Side-chain edits to a minibinder for rRNA adenine N(6)-methyltransferase

The site on rRNA adenine N(6)-methyltransferase posed a problem of mixed chemistry. Aliphatic and aromatic side chains lay among arginines and carboxylates on a surface built from helices, strands and loops, so a binder had to cover nonpolar patches while accommodating charges of both signs. All structures and binding outcomes described here were computed, not measured.

Target sequence: MCFMVQREVADRLTAECGTRKYGRLTVNVAMTMQVEAVFDVPPTAFSPPPEVQSSMIYMQPKQLEEPDTVTAFAFSELVRLAFGNRRKTLKNSLAGLIDETNFLETGIDANLRAQNLSPENYMRLAHNSVLHNPRAREIFSNIR

Starting binder sequence: DEEEESESSEEFEERLIKILQKMLRLRFLMAKLKKAAAAGDPNAAESISVLEAMFSRYKSEFIRLLEDYPQ

Structure prediction before any mutation:
Amino acid sequence: MCFMVQREVADRLTAECGTRKYGRLTVNVAMTMQVEAVFDVPPTAFSPPPEVQSSMIYMQPKQLEEPDTVTAFAFSELVRLAFGNRRKTLKNSLAGLIDETNFLETGIDANLRAQNLSPENYMRLAHNSVLHNPRAREIFSNIR
Amino acid sequence: DEEEESESSEEFEERLIKILQKMLRLRFLMAKLKKAAAAGDPNAAESISVLEAMFSRYKSEFIRLLEDYPQ
Repeated sequence: MCFMVQREVADRLTAECGTRKYGRLTVNVAMTMQVEAVFDVPPTAFSPPPEVQSSMIYMQPKQLEEPDTVTAFAFSELVRLAFGNRRKTLKNSLAGLIDETNFLETGIDANLRAQNLSPENYMRLAHNSVLHNPRAREIFSNIR
Repeated sequence: DEEEESESSEEFEERLIKILQKMLRLRFLMAKLKKAAAAGDPNAAESISVLEAMFSRYKSEFIRLLEDYPQ
């Protein structure tokens, strides 16, 4: 499915890990939707030209291989906590839910900040936390 | 939990994220129920149809909000 949005919106949806536009929206959409910026539409393509640049995006729902509703809830919470203070390391922002064992088992650097972790790795970390942390599973088991 | 003054851009993003989270949870639940339906549970098959309708509605709302973002 293709449709027109503001370029700023397209940039946030498709932002690369580690860039300025990469944020909580970027991470959440990436695990639900396959999103691709197809082309920019210059203001001169309109009459009168708008003040805002536009972009055509392609969007399609993703297929999920290993569904686990507890992991989906954990993913949402980890992303929220991590982006709640972008200046903190993941070690500090996720303290209480993610410990050293979780980082070691996933191979994820605990000293990264929220914008430096890919959406796929947020999901890997969430899955690991549910498997190996009884408190995390208890907290996330009220999925309804 | 105190109400905090925030930018309308931040509030708009929060609305989008909440819809995405509901869609993700529905997708996981539907996948689980599809396994149960394949095993012959007729209640699972009926529930899948309801959840698919909910997912489609959230997807339409998400797209509509994205299109309306620029005003």

The 71-residue binder met the target with two helices and a C-terminal loop. Each step edited the best design so far, initially the starting design.

Step 1 combined E13K and A31K in the binder's first helix. E13 had formed a salt bridge with target R12 and rested against target L25, while A31 had no steady contact. Predicted affinity decreased sharply, and neither edit was kept. The variant could not be placed reliably on the target. Putting a positive charge beside R12 was the likely cause, although E13K was not tested alone.

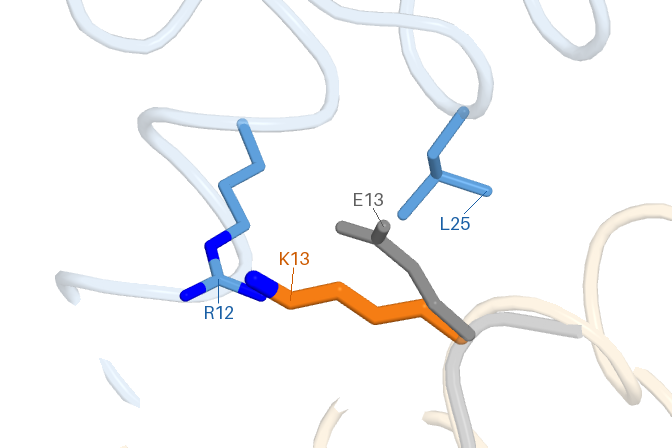
E13K overlaid on the earlier pose, with the old side chain in gray, the new one in orange and target R12 and L25 in blue. Only one of the repeated predictions is pictured each time, with dashes for its possible hydrogen bonds; the text follows the consensus of the predictions, so the two can differ.

Step 2 made L20E, A31S and Y69W. L20, in the first helix, had touched target N28, V29 and T32, and loop residue Y69 had touched target Q6 and V9. The set was predicted to be neutral and was dropped. E20 lay against target M31 and hydrogen-bonded to target T32, perhaps offsetting lost nonpolar packing. S31 stayed free, and W69 met target V9 and L25 while making a backbone hydrogen bond to Q6.

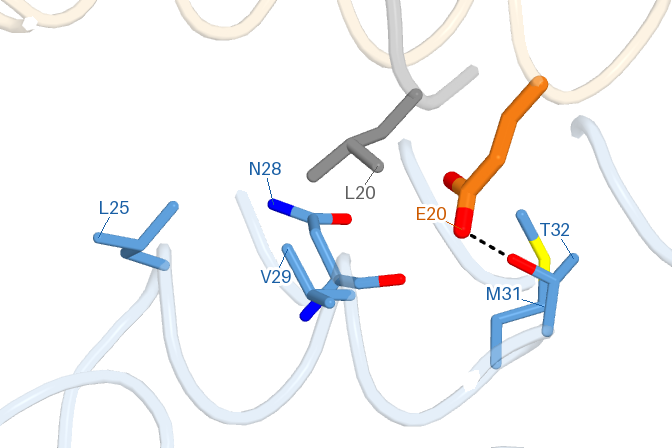
L20E with target L25, N28, V29, M31 and T32.

Step 3 introduced K59R in the second helix, where the lysine had leaned on target M33. Predicted affinity was essentially unchanged, so lysine stayed. The arginine also reached target P61, apparently to little benefit.

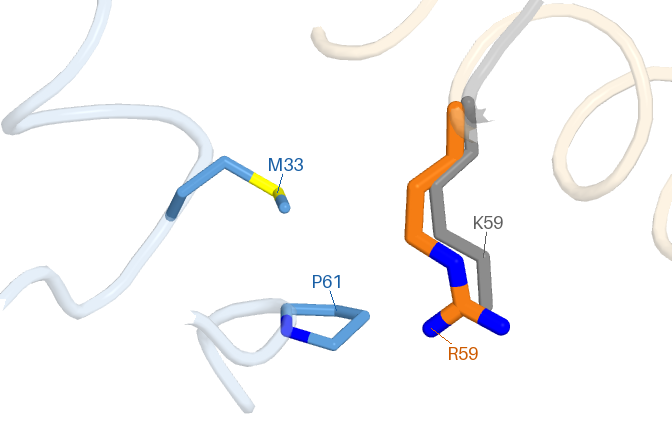
K59R with target M33 and P61.

Step 4 made I17L in the first helix, where the isoleucine had packed against target R24 and L25. The variant underperformed in silico and was discarded. Its binding mode was uncertain. Because the two isomers are similarly hydrophobic, the result suggested that side-chain shape mattered here.

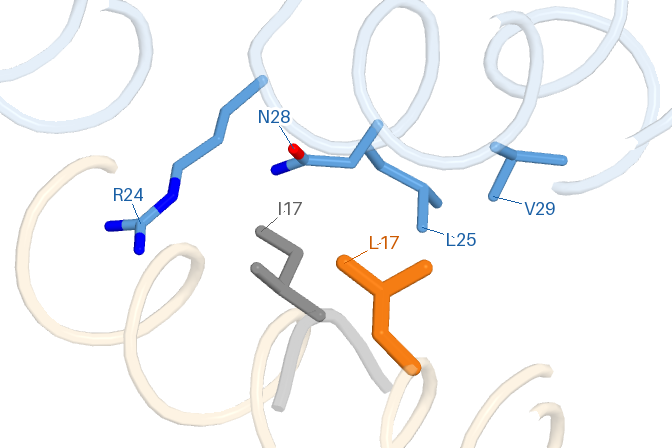
I17L with target R24, L25, N28 and V29.

Step 5 paired K59I with L66G in the second helix. K59 had contacted target M33, and L66 target F3 and L13. The pair was predicted to be neutral and was not retained. I59 met target F3, G66 formed a backbone-to-backbone hydrogen bond with target Q6, and binder F62 picked up target L13. This rearrangement may have compensated for the missing leucine.

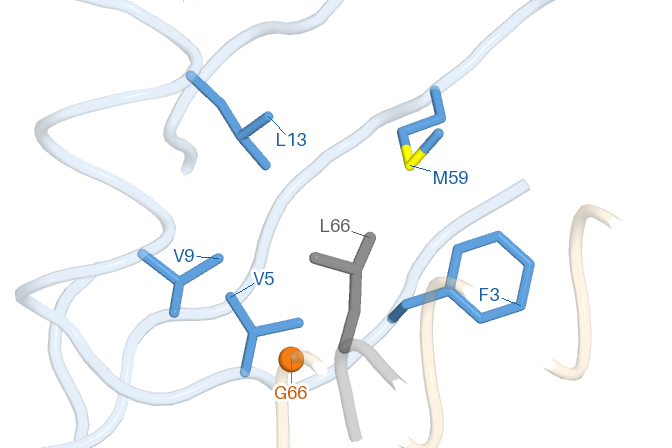
L66G with target F3, V5, V9, L13 and M59.

Step 6 combined I17R, L20K and E67L. I17 had rested on target R24 and L25, L20 on target N28, V29 and T32, and second-helix E67 on target F3. The edits were predicted to destabilize the complex greatly and were rejected. No dependable pose emerged. Two new positive charges near target R24 plausibly replaced packing with repulsion, but their effects were not separated.

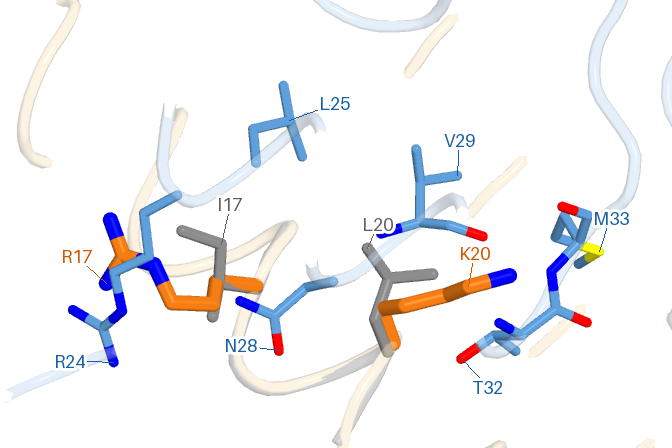
L20K and I17R overlaid on the earlier pose, with target R24, L25, N28, V29, T32 and M33.

Step 7 made L24F, R27Y and K32A in the first helix. L24 had sat among target M31, A72 and F75, R27 had touched target L64, and K32 had no lasting partner. Predicted affinity decreased, and the edits were dropped. The new contacts could not be assigned, though one or both aromatic rings may have crowded the site.

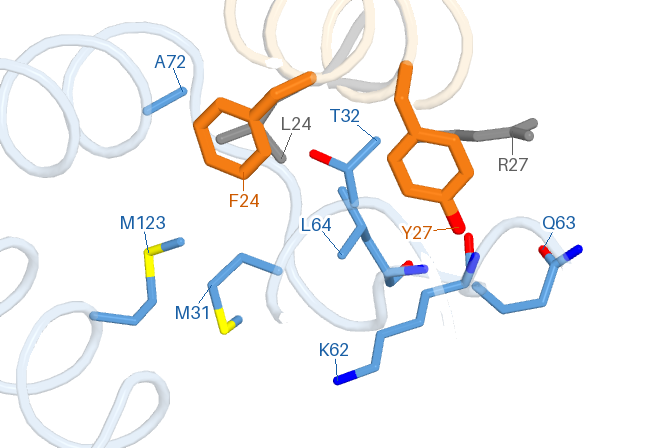
L24F and R27Y overlaid on the earlier pose, with target M31, T32, K62, Q63, L64, A72 and M123.

Step 8 shortened two side chains with E13A and I17V. E13 had paired with target R12, I17 had touched target R24, and both had contacted target L25. The edits were predicted to diminish binding and were not kept. The variant's position was poorly defined. Losing the salt bridge, trimming the nonpolar contact, or both could have been responsible.

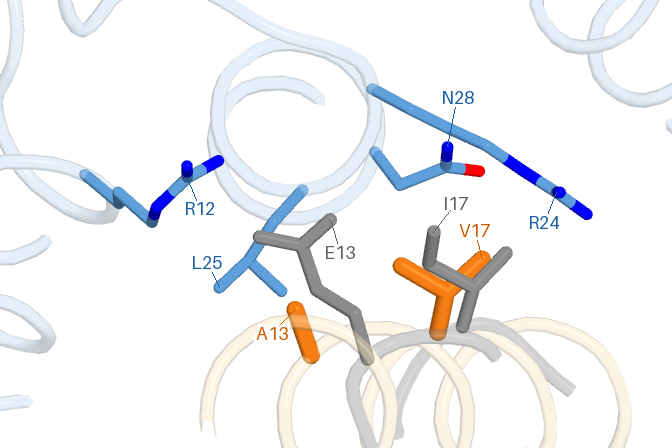
I17V and E13A with target R12, R24, L25 and N28.

Step 9 combined I17K, F28Y and F62Y. I17 had covered target R24 and L25, first-helix F28 had lain against target L64, P67, D68, T69 and A72, and second-helix F62 against target V29 and M59. This variant underperformed in silico and was set aside. It gave no trustworthy pose. Given the sensitivity of position 17, the lysine was a reasonable suspect, but the new hydroxyls could also have contributed.

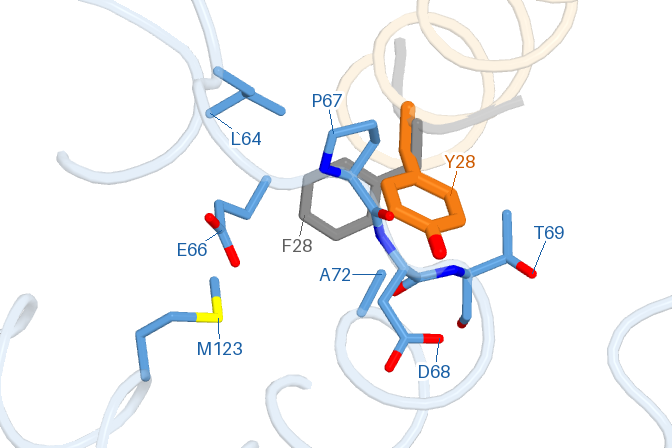
F28Y overlaid on the earlier pose, with target L64, E66, P67, D68, T69, A72 and M123.

Step 10 reversed a charge with K59E, at the lysine that had touched target M33. The edit was predicted to be neutral and was not adopted. The glutamate only grazed target M33 and P61. Together with the arginine and isoleucine variants, this suggested that charge at position 59 mattered little.

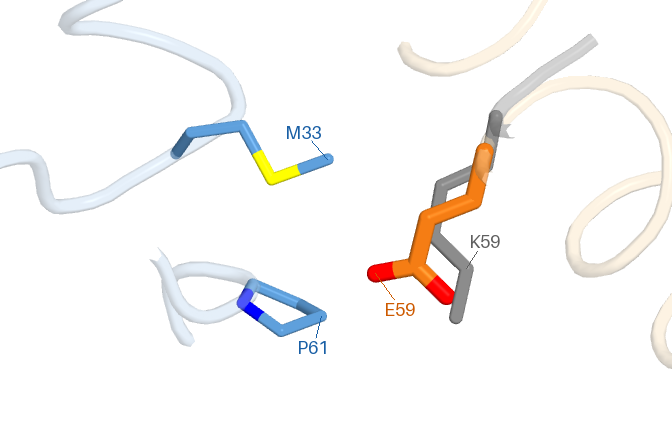
K59E with target M33 and P61.

Step 11 made F28R, E67D and P70A. F28 had occupied the patch around target P67 and A72, E67 had touched target F3, and loop residue P70 had made a backbone hydrogen bond to target Q6. Predicted affinity decreased steeply, leaving the starting design in place. No reliable contacts could be read. Partly burying an arginine at position 28 may have been costly, although the other edits could not be excluded.

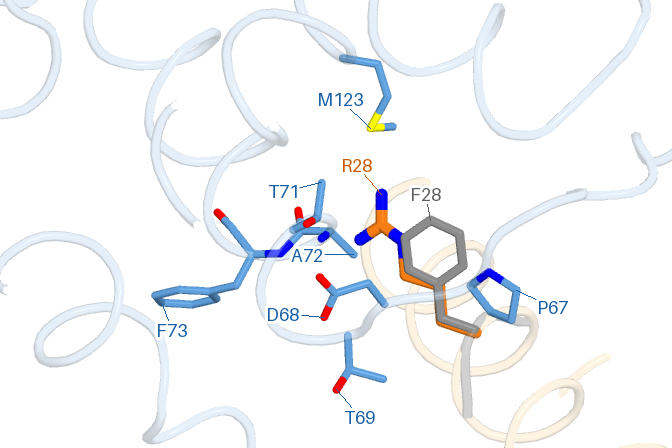
F28R overlaid on the earlier pose, with target P67, D68, T69, T71, A72, F73 and M123.

Step 12 introduced S9M early in the first helix, where the serine had hydrogen-bonded to target R12. The edit was predicted to boost binding, and this variant became the best design so far. M9 lay along target E8, V9 and R12, and binder F12 gained contact with target V9, while binder F55 left target P61. The longer, flexible side chain probably buried nonpolar surface worth more than a hydrogen bond for which water could compete.

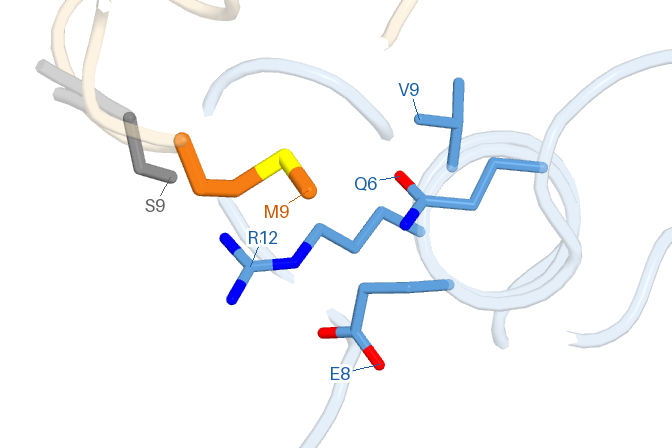
S9M with target Q6, E8, V9 and R12.

Step 13 made L24Y, at the leucine that had nestled against target M31, A72 and F75. The edit was predicted to be deleterious, and leucine was retained. The tyrosine kept A72 but met target L64 and E66 in place of M31 and F75. The ring seemed to fit the leucine's space poorly, consistent with the earlier variant containing L24F.

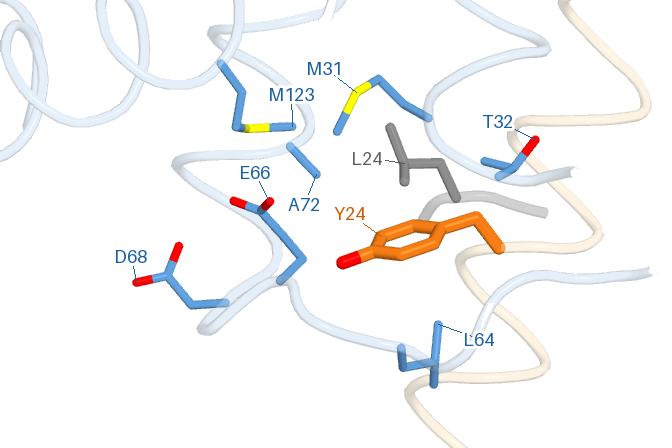
L24Y with target M31, T32, L64, E66, D68, A72 and M123.

Step 14 paired Q21E with F62L. Q21, in the first helix, had touched target S76, and F62 had touched target V29 and M59. The variant outperformed the best design so far in silico, and both edits were carried forward. E21 kept S76 and added a salt bridge to target R24, whereas L62 only brushed M59. Elsewhere, binder F55 regained target P61 and binder Q71 hydrogen-bonded to target S54. The new charge pair was the likeliest source of the gain, but neither edit was isolated.

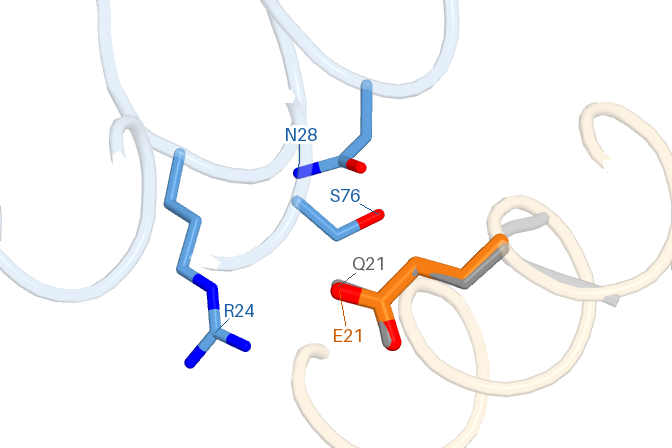
Q21E with target R24, N28 and S76.

Step 15 made I17Q, replacing the isoleucine that lay over target R24 and L25. The edit was predicted to be strongly deleterious and was discarded. The binder had no well-defined placement. A polar amide presumably could not reproduce the isoleucine's nonpolar fit.

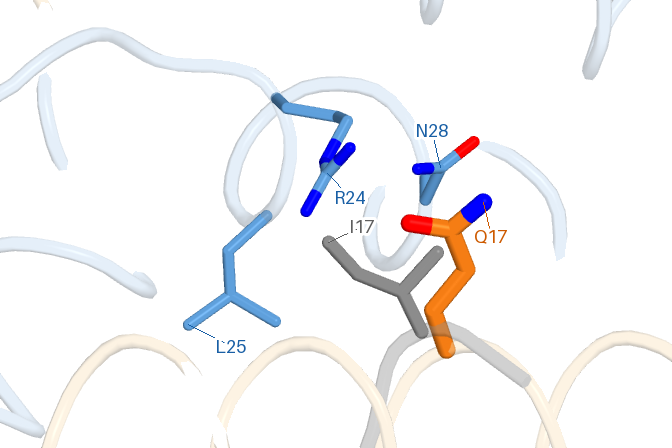
I17Q with target R24, L25 and N28.

Step 16 combined R25E, L29F and Y69A. In the first helix, R25 had rested on target F73 and L29 had skimmed target T69, while Y69 had covered target Q6 and V9. The set was predicted to destabilize the complex and was dropped. E25 and F29 held no steady contacts, and A69 scarcely reached the tyrosine's partners. Lost packing at position 25, 69 or both probably explained the decline.

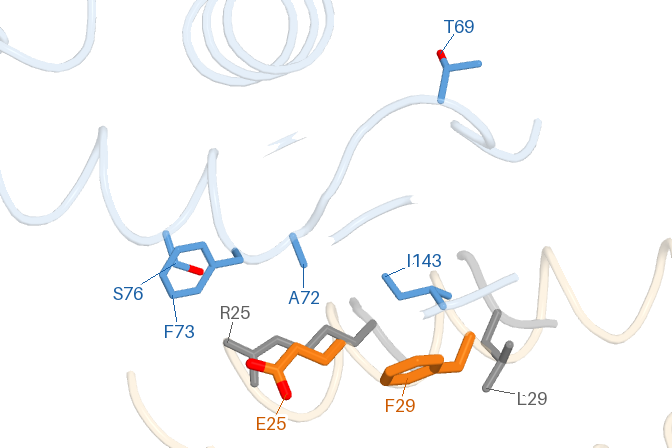
R25E and L29F with target T69, A72, F73, S76 and I143.

Step 17 made R25Q and K34R in the first helix. R25 had contacted target F73, and K34 had no stable partner. Predicted affinity held about level, and neither edit was kept. Q25 lightly touched target T69 and A72 and R34 stayed free, suggesting that the arginine's contact with F73 was dispensable.

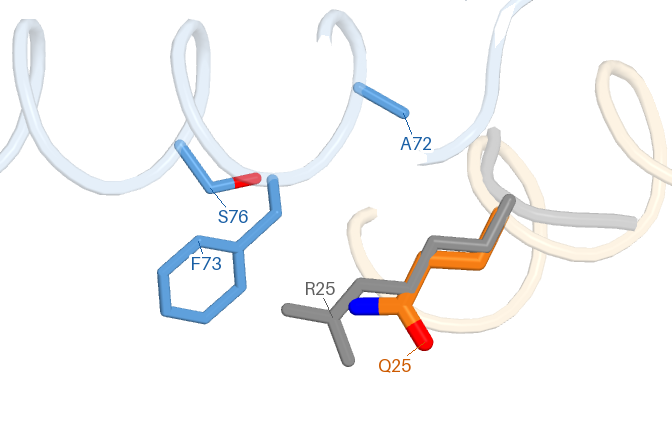
R25Q with target A72, F73 and S76.

Step 18 applied R25Q alone to the arginine beside target F73. It was predicted to be neutral, and arginine remained. Here the glutamine maintained contact with F73. A positive charge thus appeared unnecessary, so the loss in step 16 more likely arose from the added negative charge or the accompanying edits.

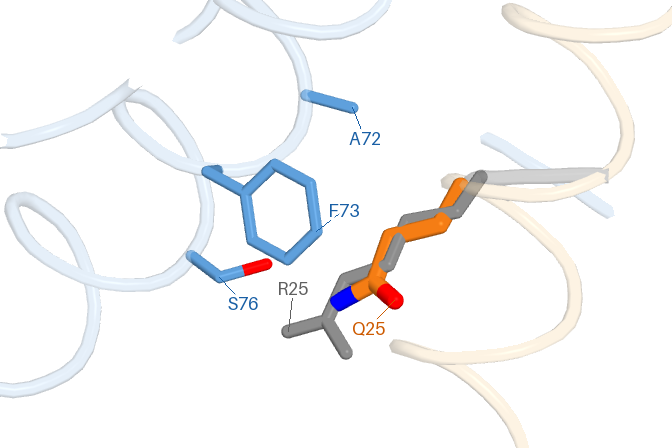
R25Q with target A72, F73 and S76.

Step 19 combined F28A, L29E and E67V. In the best design so far, F28 had contacted target E66, D68, T69, T71, A72 and M123, L29 had grazed target T69, and E67 had touched target F3. The set was predicted to be beneficial, and all three edits were kept. A28 met target P67, E29 still only grazed T69, and V67 lay against F3. Binder L24 also gained target P67, and binder R27 and A31 reached target E66. Removing the ring may have let the helix settle closer to this target loop, and valine may have suited F3 better than a carboxylate did, but no single edit could be credited.

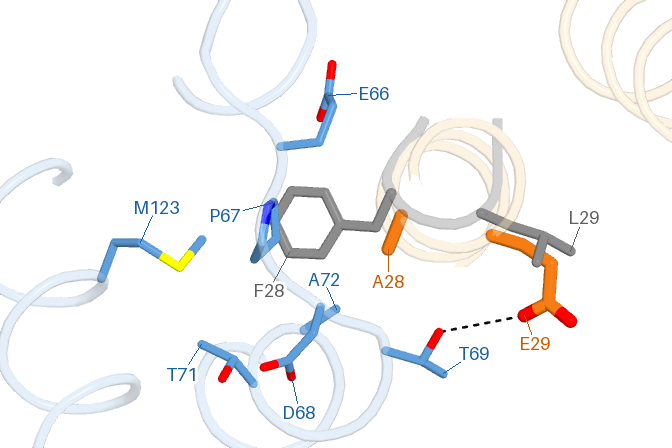
F28A and L29E with target E66, P67, D68, T69, T71, A72 and M123.

The best design overall carried S9M, Q21E, F28A, L29E, F62L and E67V. It far outperformed the starting design in silico, and its interface was predicted with confidence.

Final binder sequence: DEEEESESMEEFEERLIKILEKMLRLRAEMAKLKKAAAAGDPNAAESISVLEAMFSRYKSELIRLLVDYPQ

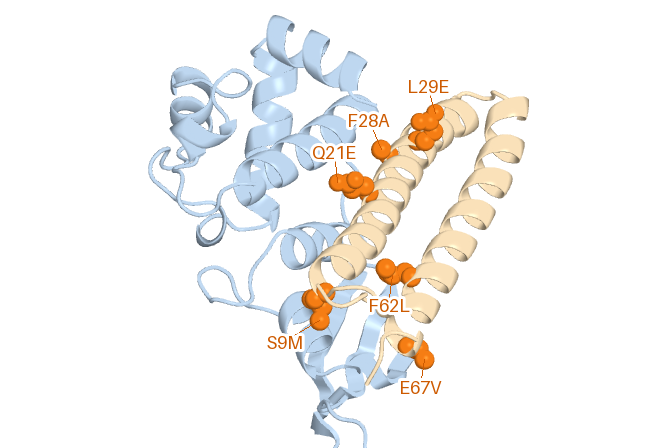
The whole final complex, with the target in pale blue, the binder in pale orange and side chains that differ from the start as orange spheres.

Taken together, the predictions favored a first helix with closely fitted nonpolar side chains bordered by complementary charges. Single edits gave the clearest evidence, supporting methionine at binder position 9 against target E8, V9 and R12, isoleucine at 17 against target R24 and L25, and leucine at 24 among target M31, A72 and F75. Around these, binder E13 paired with target R12, binder E14 and E21 with target R24, and binder R27 with target E66, although none of these salt bridges was tested in isolation. Binder I63, L66 and V67 covered target F3, and binder Y69 covered target Q6 and V9. Alanine at 28 and valine at 67 were favored as part of a set, while position 59 tolerated varied chemistry and position 25 accepted glutamine.

The predictions disfavored every replacement tried for binder I17, even leucine, and both variants with an aromatic ring at 24. They also argued against positive charges at binder positions 13, 20 and 28, though that evidence came only from combined edits.